A phenylalanine on one of the target's helices lay at the centre of the binding site, with mostly nonpolar side chains around it and a histidine and glutamates on a neighbouring helix. The target was a LuxR family regulatory protein from Lentzea, and the sequence used may represent a single domain of it. All structures and binding changes described here were predicted by computation, and none was observed experimentally.

Target sequence: MRELASTTTGLLVLVFAAHAEALVRHDPAGLAEVASRFEEAGFLLHAAEAAAESGDRVLFGQLIGACEGARTPALARTSLVPLTQREREVAVLAARGLTNRRIAESLVILVRTVDNHLSHAYAKLGIATRGELVPLFADDLAGRG

Starting binder sequence: NPNAKSITKEELLKLLMKRAAVSIEWFNEYQRNGPSRRSRELGREGYRLREEVYEGREKYKKQ

Folding the sequences together gives this model.
């Protein structure tokens, strides 16, 4: 195990180790605990996977619902962590061609907040430019007509 | 198909650890630098490994 340079990084290493152990031991309770730990860390897709592996249908339904609220089929290939509802709302409007100012007006938030949501969305989607949003949100763009 | 490839415990652990390393590296990159080309590349690799891990888990579960 790596020497801990950061408390959060060290905790993630332990969660991933516990996940692997619970899987190979067929430990449903351990998988449900791991799912809660992934959720606390913001790793919602990992959390949903662990919940499914545990057989806890209630926890799984809650976690997958949070993921699907921010997902399209195009996004499933590019994100370790799902977009938040706000990040998705901003990304869709940006893909439609609205300026950050118009997005901020539409959502009743600050332009700086729009900038932050886009930056986080780009990192989560694995893209660098606004233009790259268009193919990722093609279904949403088609639906607006 | 009785010829479906099985997976050993060790092989599954290697897949899980490989994905874990990518996920942790993504987290560290995102925490230090925020959005970046590197975090984008790590995200794509993590997604690819997700599919391999899913397949490995399904094979292991059936053994």
């Amino acid at each position: 195990m790596r020497e801990l340079a950061s408390t959060t990084t060290g905790l993630l290493v332990l969660v991933f180790a516990a996940h692997a152990e619970a899987l190979v031991r067929h430990d449903p309770a351990g998988l449900a605990e791991v799912a809660s730990r992934f959720e606390e860390a913001g790793f919602l897709l990992h959390a949903a996977e662990a919940a499914a592996e545990s057989g806890d249908r209630v926890l799984f339904g809650q976690l997958i619902g949070a993921c699907e609220g921010a997902r399209t089929p195009a996004l499933a290939r590019t994100s370790l962590v799902p977009l938040t509802q706000r990040e998705r709302e901003v990304a869709v409007l940006a893909a439609r061609g609205l300026t950050n100012r118009r997005i901020a007006e539409s959502l009743v938030i600050l332009v700086r907040t729009v900038d932050n949501h886009l930056s986080h969305a780009y990192a989560k989607l694995g893209i660098a430019t606004r233009g790259e949003l268009v193919p990722l949100f093609a279904d949403d763009l088609a639906g607006r007509g | 198909n009785p010829n479906a490839k099985s997976i050993t415990k060790e092989e599954l652990l290697k897949l899980l650890m490989k994905r874990a390393a990518v996920s942790i590296e993504w987290f560290n990159e995102y925490q230090r630098n925020g959005p970046s080309r590197r975090s984008r590349e790590l995200g794509r690799e993590g997604y690819r490994l997700r599919e391999e891990v899913y397949e490995g888990r399904e094979k292991y579960k059936k053994q």

The starting design was a 63-residue minibinder with two helices at the interface. Its first helix set A20, S23 and I24 against that phenylalanine, target F16, while binder R19, R50 and R57 paired with the target glutamates E49 and E53. Each step made one or two replacements in the best design so far, termed the reference, and was judged against it.

## Step 1: A20G+R50V

The A20G+R50V variant was predicted to bind the target far worse than the reference. Binder A20 had rested against target F16, and binder R50 had formed a salt bridge with target E49, but the variant could not be placed reliably on the target. Glycine removes a methyl group and tends to destabilise a helix, while valine cannot pair with a carboxylate. Either replacement could have been responsible, and neither was kept.

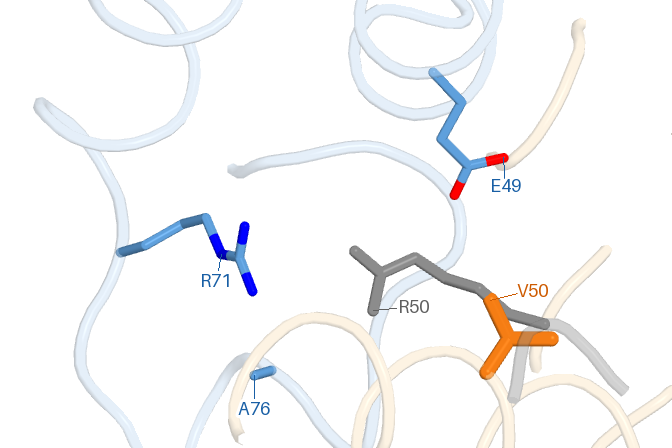
R50V laid onto the reference pose, with the old side chain in gray, the new one in orange and target E49, R71 and A76 in blue. In every panel, a dashed line is a polar contact in that particular model; the text counts only contacts that most of the models share.

## Step 2: A20L

The modelled grip of the A20L variant on the target was far looser than before. The alanine's contact with target F16 gave way to a complex with no dependable arrangement, and the variant was discarded. Leucine is also nonpolar but considerably larger, which suggested that this position offered a close fit for a methyl group and little spare room.

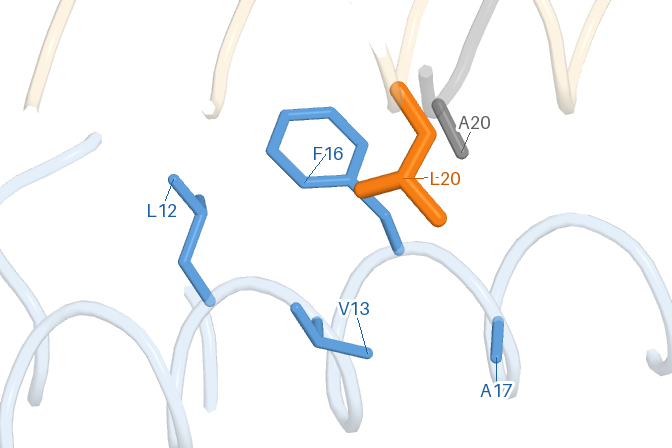
A20L beside target L12, V13, F16 and A17.

## Step 3: F27H

Following F27H, the target was expected to be bound about as well as by the reference. Binder F27 had lain against target T8, L12 and F43. Histidine kept the contacts with L12 and F43, and binder W26 gained one with target K124. A smaller, more polar ring apparently served much the same purpose, but with no clear gain the phenylalanine stayed.

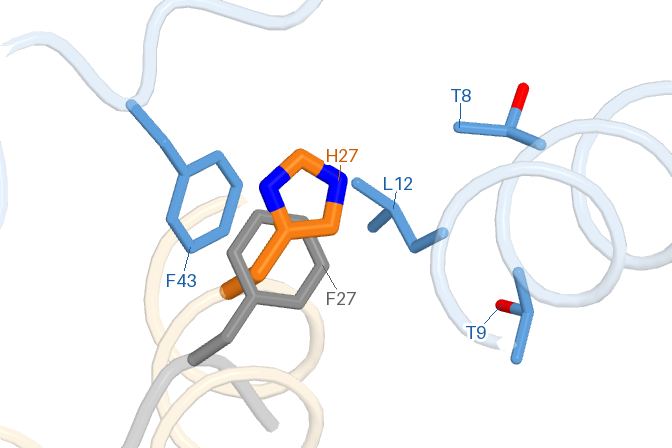
F27H with target T8, T9, L12 and F43.

## Step 4: I24V+R44Q

The computed effect of I24V+R44Q was strongly unfavorable for binding. Binder I24 had nestled among target L12, V13 and F16, whereas R44, on the second helix, had only grazed target G126. The variant yielded no trustworthy complex and was dropped. Shortening the central isoleucine seemed the likelier cause, although the two replacements were not tested apart.

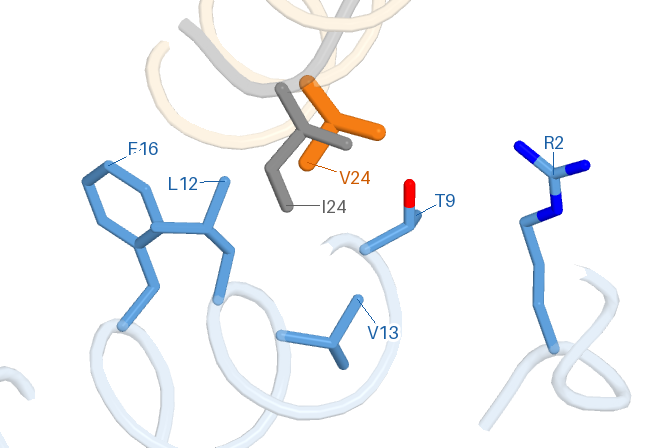
I24V laid onto the reference pose, near target T9, L12, V13 and F16.

## Step 5: N28E+Y60T

With N28E+Y60T, the prediction was that the binder bound worse. Glutamate at position 28 preserved the asparagine's hydrogen bond to target T9. Binder Y60, late in the second helix, had hydrogen-bonded to the backbone of target V24 and leaned on target V24 and H26, whereas threonine made no lasting contact. The binder also shifted. Loss of the tyrosine's reach was a plausible but unisolated explanation, and the reference stood.

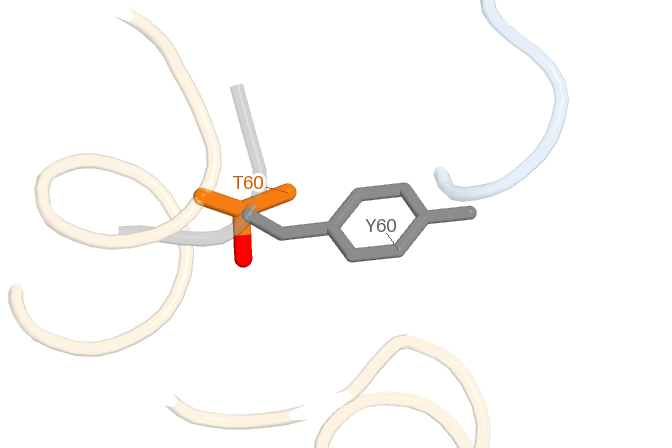
Y60T, with the old binder laid onto the new pose and no target residue near enough to be drawn.

## Step 6: R19K+Y47Q

The R19K+Y47Q variant's predicted grip was much looser than that of the reference. Binder R19 had both lain against and hydrogen-bonded to target H46 while forming a salt bridge with target E49, and binder Y47 had touched target A76. No convincing pose emerged, and the pair was rejected. Lysine keeps the charge but lacks arginine's flat, hydrogen-bonding guanidinium group, which may have mattered, as may the loss of the tyrosine ring.

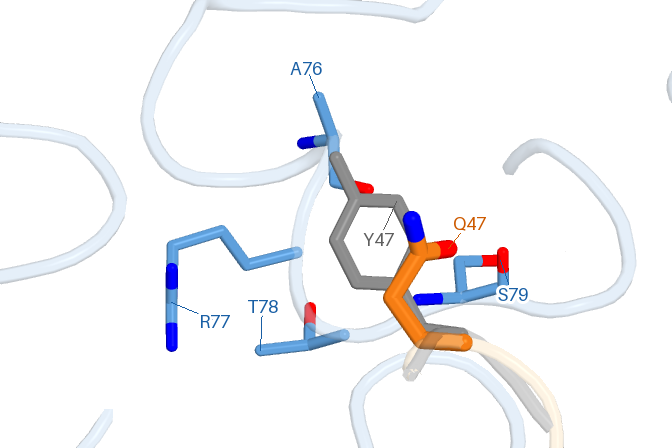
Y47Q laid onto the reference pose, beside target A76, R77, T78 and S79.

## Step 7: R19K+R57F

Following R19K+R57F, the target was predicted to be bound far worse than by the reference. Besides altering the link to target H46 and E49, this step removed binder R57, which had run alongside target L23 and paired with target E53. Phenylalanine offers no charge for that pairing. The variant had no reliable placement and was set aside. Both variants carrying R19K had now fared badly, which cast suspicion on the lysine without isolating it.

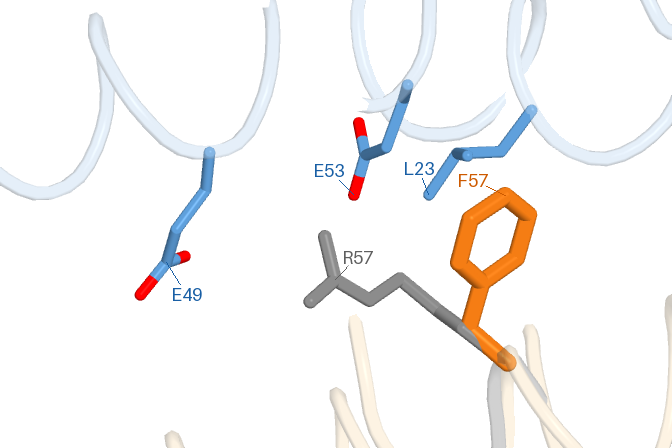
R57F laid onto the reference pose, with target L23, E49 and E53.

## Step 8: K9R

The modelled effect of K9R was roughly neutral for binding. Arginine, like the lysine before it, rested on target V24 from the start of the first helix. The pose moved, and binder R9 and R32 lay near the like charges of target R25 and R2, respectively. Either long side chain seemed able to cover the valine, and K9 was retained.

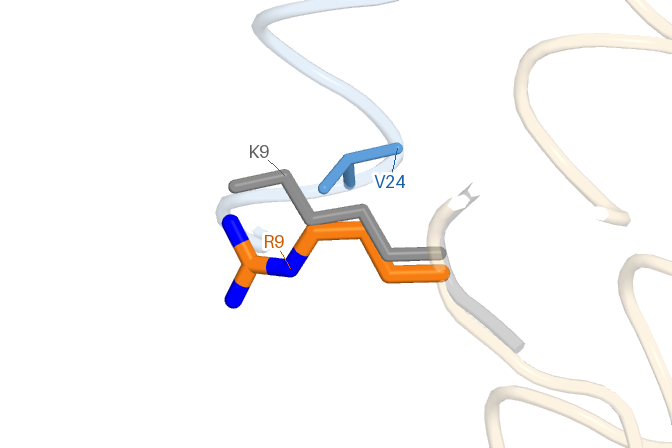
K9R next to target V24.

## Step 9: A20S+R50P

The A20S+R50P variant was computed to bind far worse. The packing of binder A20 on target F16 and the salt bridge from binder R50 to target E49 were again at stake, and no credible complex resulted. Serine puts a hydroxyl at a nonpolar contact, while proline removes the charge and can disrupt the second helix. Their contributions could not be separated, and neither was adopted.

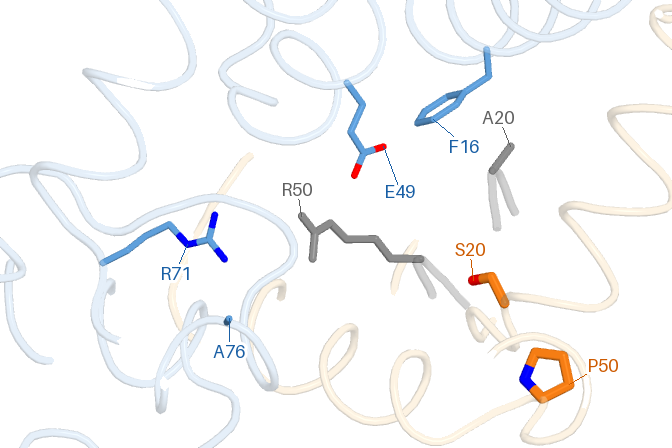
A20S+R50P laid onto the reference pose, with target F16, E49, R71 and A76.

## Step 10: L13K

The L13K variant's grip was predicted to be tighter than before. Binder L13, in the first helix, had touched target A20 and V24. Lysine kept the V24 contact and formed a salt bridge with target E21. Elsewhere, binder M17 met target A17, binder R50 contacted target R77 and hydrogen-bonded to its backbone, and binder W26 left target L80. Lysine probably suited this border of the nonpolar patch because its hydrocarbon stem could cover the valine while its amine reached the glutamate. The variant became the reference.

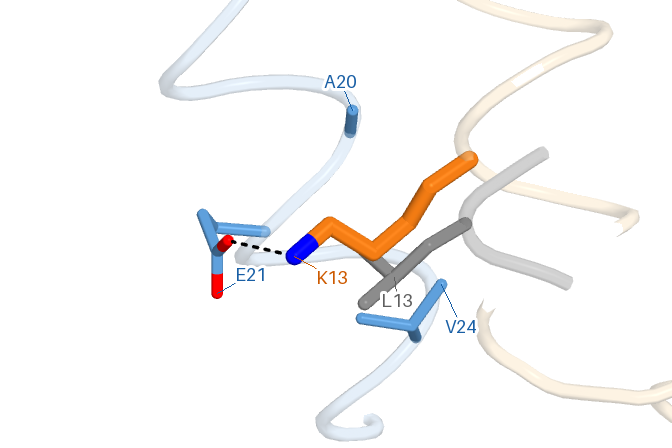
L13K with target A20, E21 and V24.

## Step 11: K5D+W26H

The predicted effect of K5D+W26H was favorable for binding. Binder position 5, in a loop, made no persistent contact as either lysine or aspartate. Binder W26 had lain against target F43 and A123 in the reference, whereas the histidine had no stable partner. The contacts therefore did not explain the gain. Both replacements were carried forward alongside L13K.

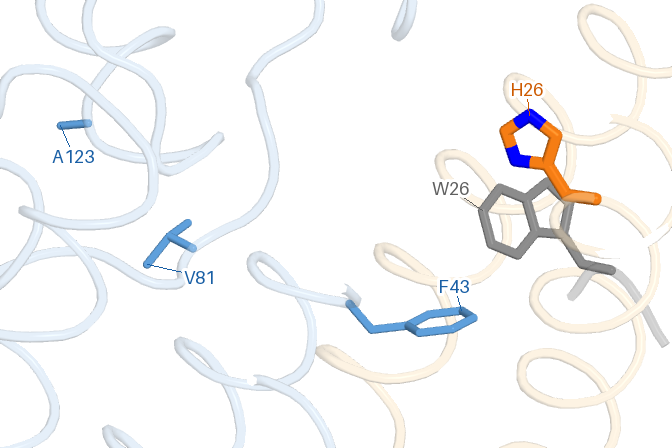
W26H near target F43, V81 and A123.

## Step 12: L12E+Y54E

For L12E+Y54E, the prediction was far worse binding. Binder L12 had rested on target V24, while Y54 in the second helix had no consistent contact. The variant could not be positioned with confidence and was not kept. Added negative charge may have been unwelcome beside the valine or near the site's glutamates, though a disturbance of the binder's own fold was also possible.

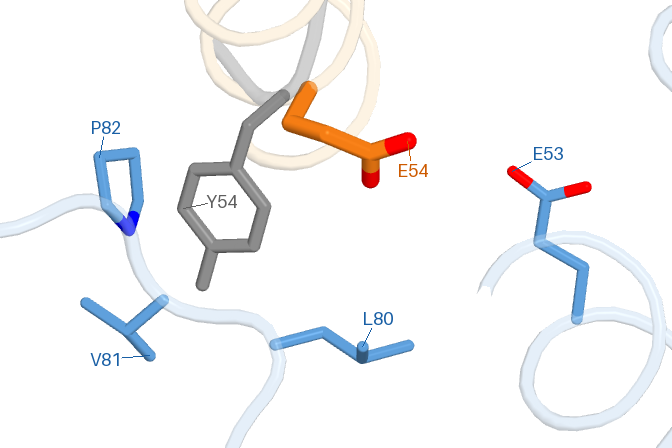
Y54E laid onto the reference pose, near target E53, L80, V81 and P82.

## Step 13: L16E+R19F

The computed grip of the L16E+R19F variant was far looser than the reference's. Binder L16 had covered target A20 and L23, and binder R19 had joined target H46 and E49. Glutamate brought charge to a nonpolar contact, while phenylalanine removed charge and hydrogen bonding from a polar one. Either mismatch might have explained the lack of a dependable pose, and the reference was unchanged.

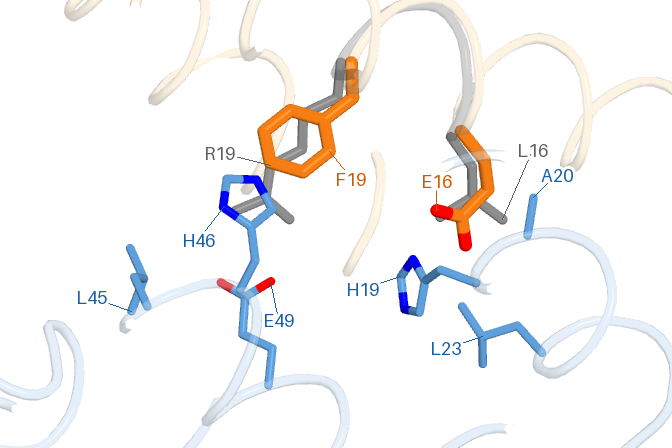
L16E+R19F laid onto the reference pose, with target H19, A20, L23, L45, H46 and E49.

## Step 14: S23A+R50Y

Following S23A+R50Y, the target was expected to be bound worse than by the reference. Alanine still touched target F16 but lost the serine's hydrogen bond to target H46. Tyrosine lay against target E49, without the arginine's salt bridge to it or its contact with target L45. Packing alone apparently did not make up for the polar interactions, although the share of each was unknown. The pair was discarded.

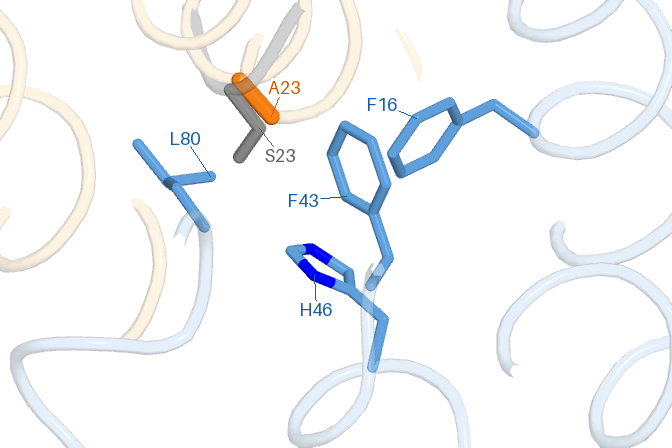
S23A, with the old binder laid onto the new pose, beside target F16, F43, H46 and L80.

## Step 15: G43R+R57K

The effect of G43R+R57K was computed to be favorable for binding. Neither glycine nor arginine at binder position 43 held a steady contact. Lysine at 57 kept the contact with target L23 and the salt bridge to target E53, though it no longer packed against the glutamate, and the pose shifted. These contacts gave no clear reason for the gain. Replacing glycine may have steadied the second helix, but neither replacement was tested alone. Both entered the reference.

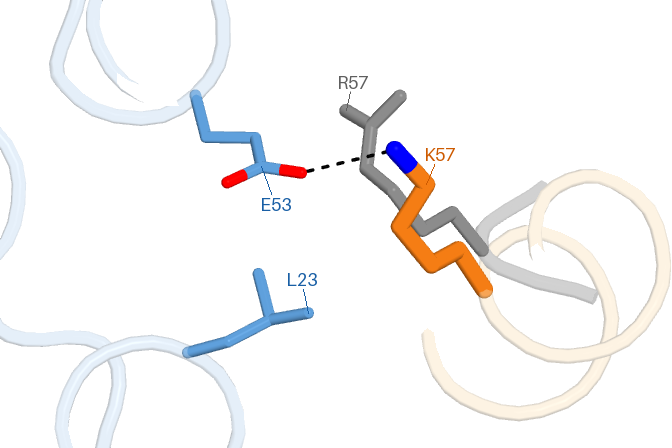
R57K with target L23 and E53.

## Step 16: R43K

The R43K variant was predicted to bind about the same as the reference. Lysine touched target L136, where arginine had lacked a regular partner, yet the added contact brought no evident benefit. Both residues suit a helix better than glycine does, so the result was compatible with a mainly structural role for this position. R43 remained.

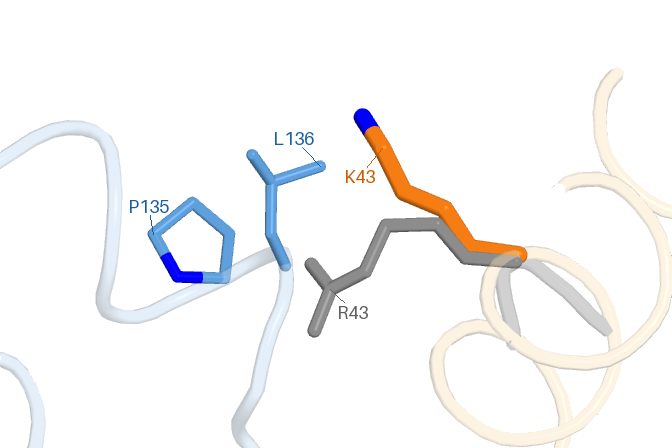
R43K, with the old binder laid onto the new pose, near target P135 and L136.

## Step 17: M17Q+R19Q

The M17Q+R19Q variant's modelled grip was far looser than before. Glutamine at 17 lost the methionine's contacts with target F16 and A17. Glutamine at 19 still touched target H46 but made neither the hydrogen bond to it nor the salt bridge to target E49. As the pose shifted, binder L12 left target V24, and binder R50 traded target L45 for T72, P73 and a hydrogen bond to H46. These new contacts evidently did not offset the combined losses, and the variant was rejected.

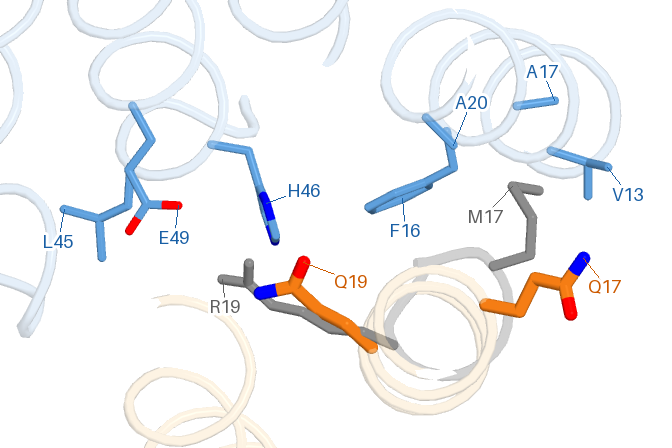
M17Q+R19Q with target V13, F16, A17, A20, L45, H46 and E49.

## The final design and the preferences of the site

The best design overall was that of step 15, which carried K5D+L13K+W26H+G43R+R57K. It was predicted to bind far better than the starting design, with a confidently modelled interface.

Final binder sequence: NPNADSITKEELKKLLMKRAAVSIEHFNEYQRNGPSRRSRELRREGYRLREEVYEGKEKYKKQ

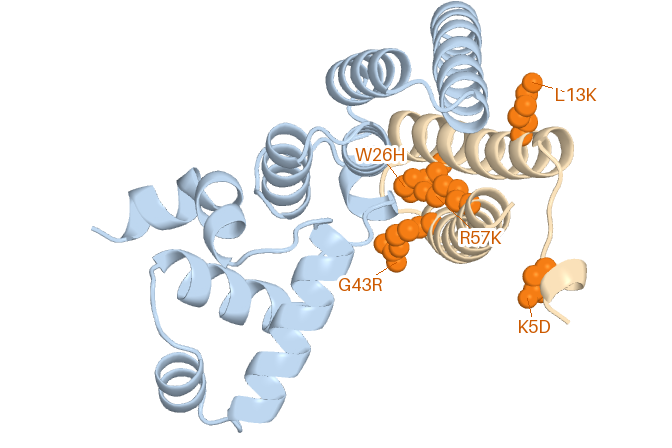
The whole final complex, with the target in pale blue, the binder in pale orange and the side chains that differ from the start as orange spheres.

The predictions favored a nonpolar face on the binder's first helix, with M17, A20 and I24 around target F16, and L12 and L16 over target A20, L23 and V24. Position 27 accepted either phenylalanine or histidine against target L12 and F43, and position 9 either lysine or arginine against target V24.

Around this core, they favored positive side chains facing the target's glutamates: lysine at 13 for E21, arginines at 19 and 50 for E49, and lysine or arginine at 57 for E53. Of these, only lysine at 13 was shown by a single replacement to improve predicted binding. Hydrogen bonds completed the interface, from binder R19 and S23 to target H46, from binder N28 to target T9, and from binder Y60 to the backbone of target V24.

The clearest feature to avoid was a bulky side chain at binder position 20. On the weaker evidence of paired replacements, the predictions also disfavored glycine or serine there, a shorter side chain at 24 or 60, glutamate at 12, 16 or 54, loss of the positive charge at 50 or 57, and every substitute tried for arginine at 19.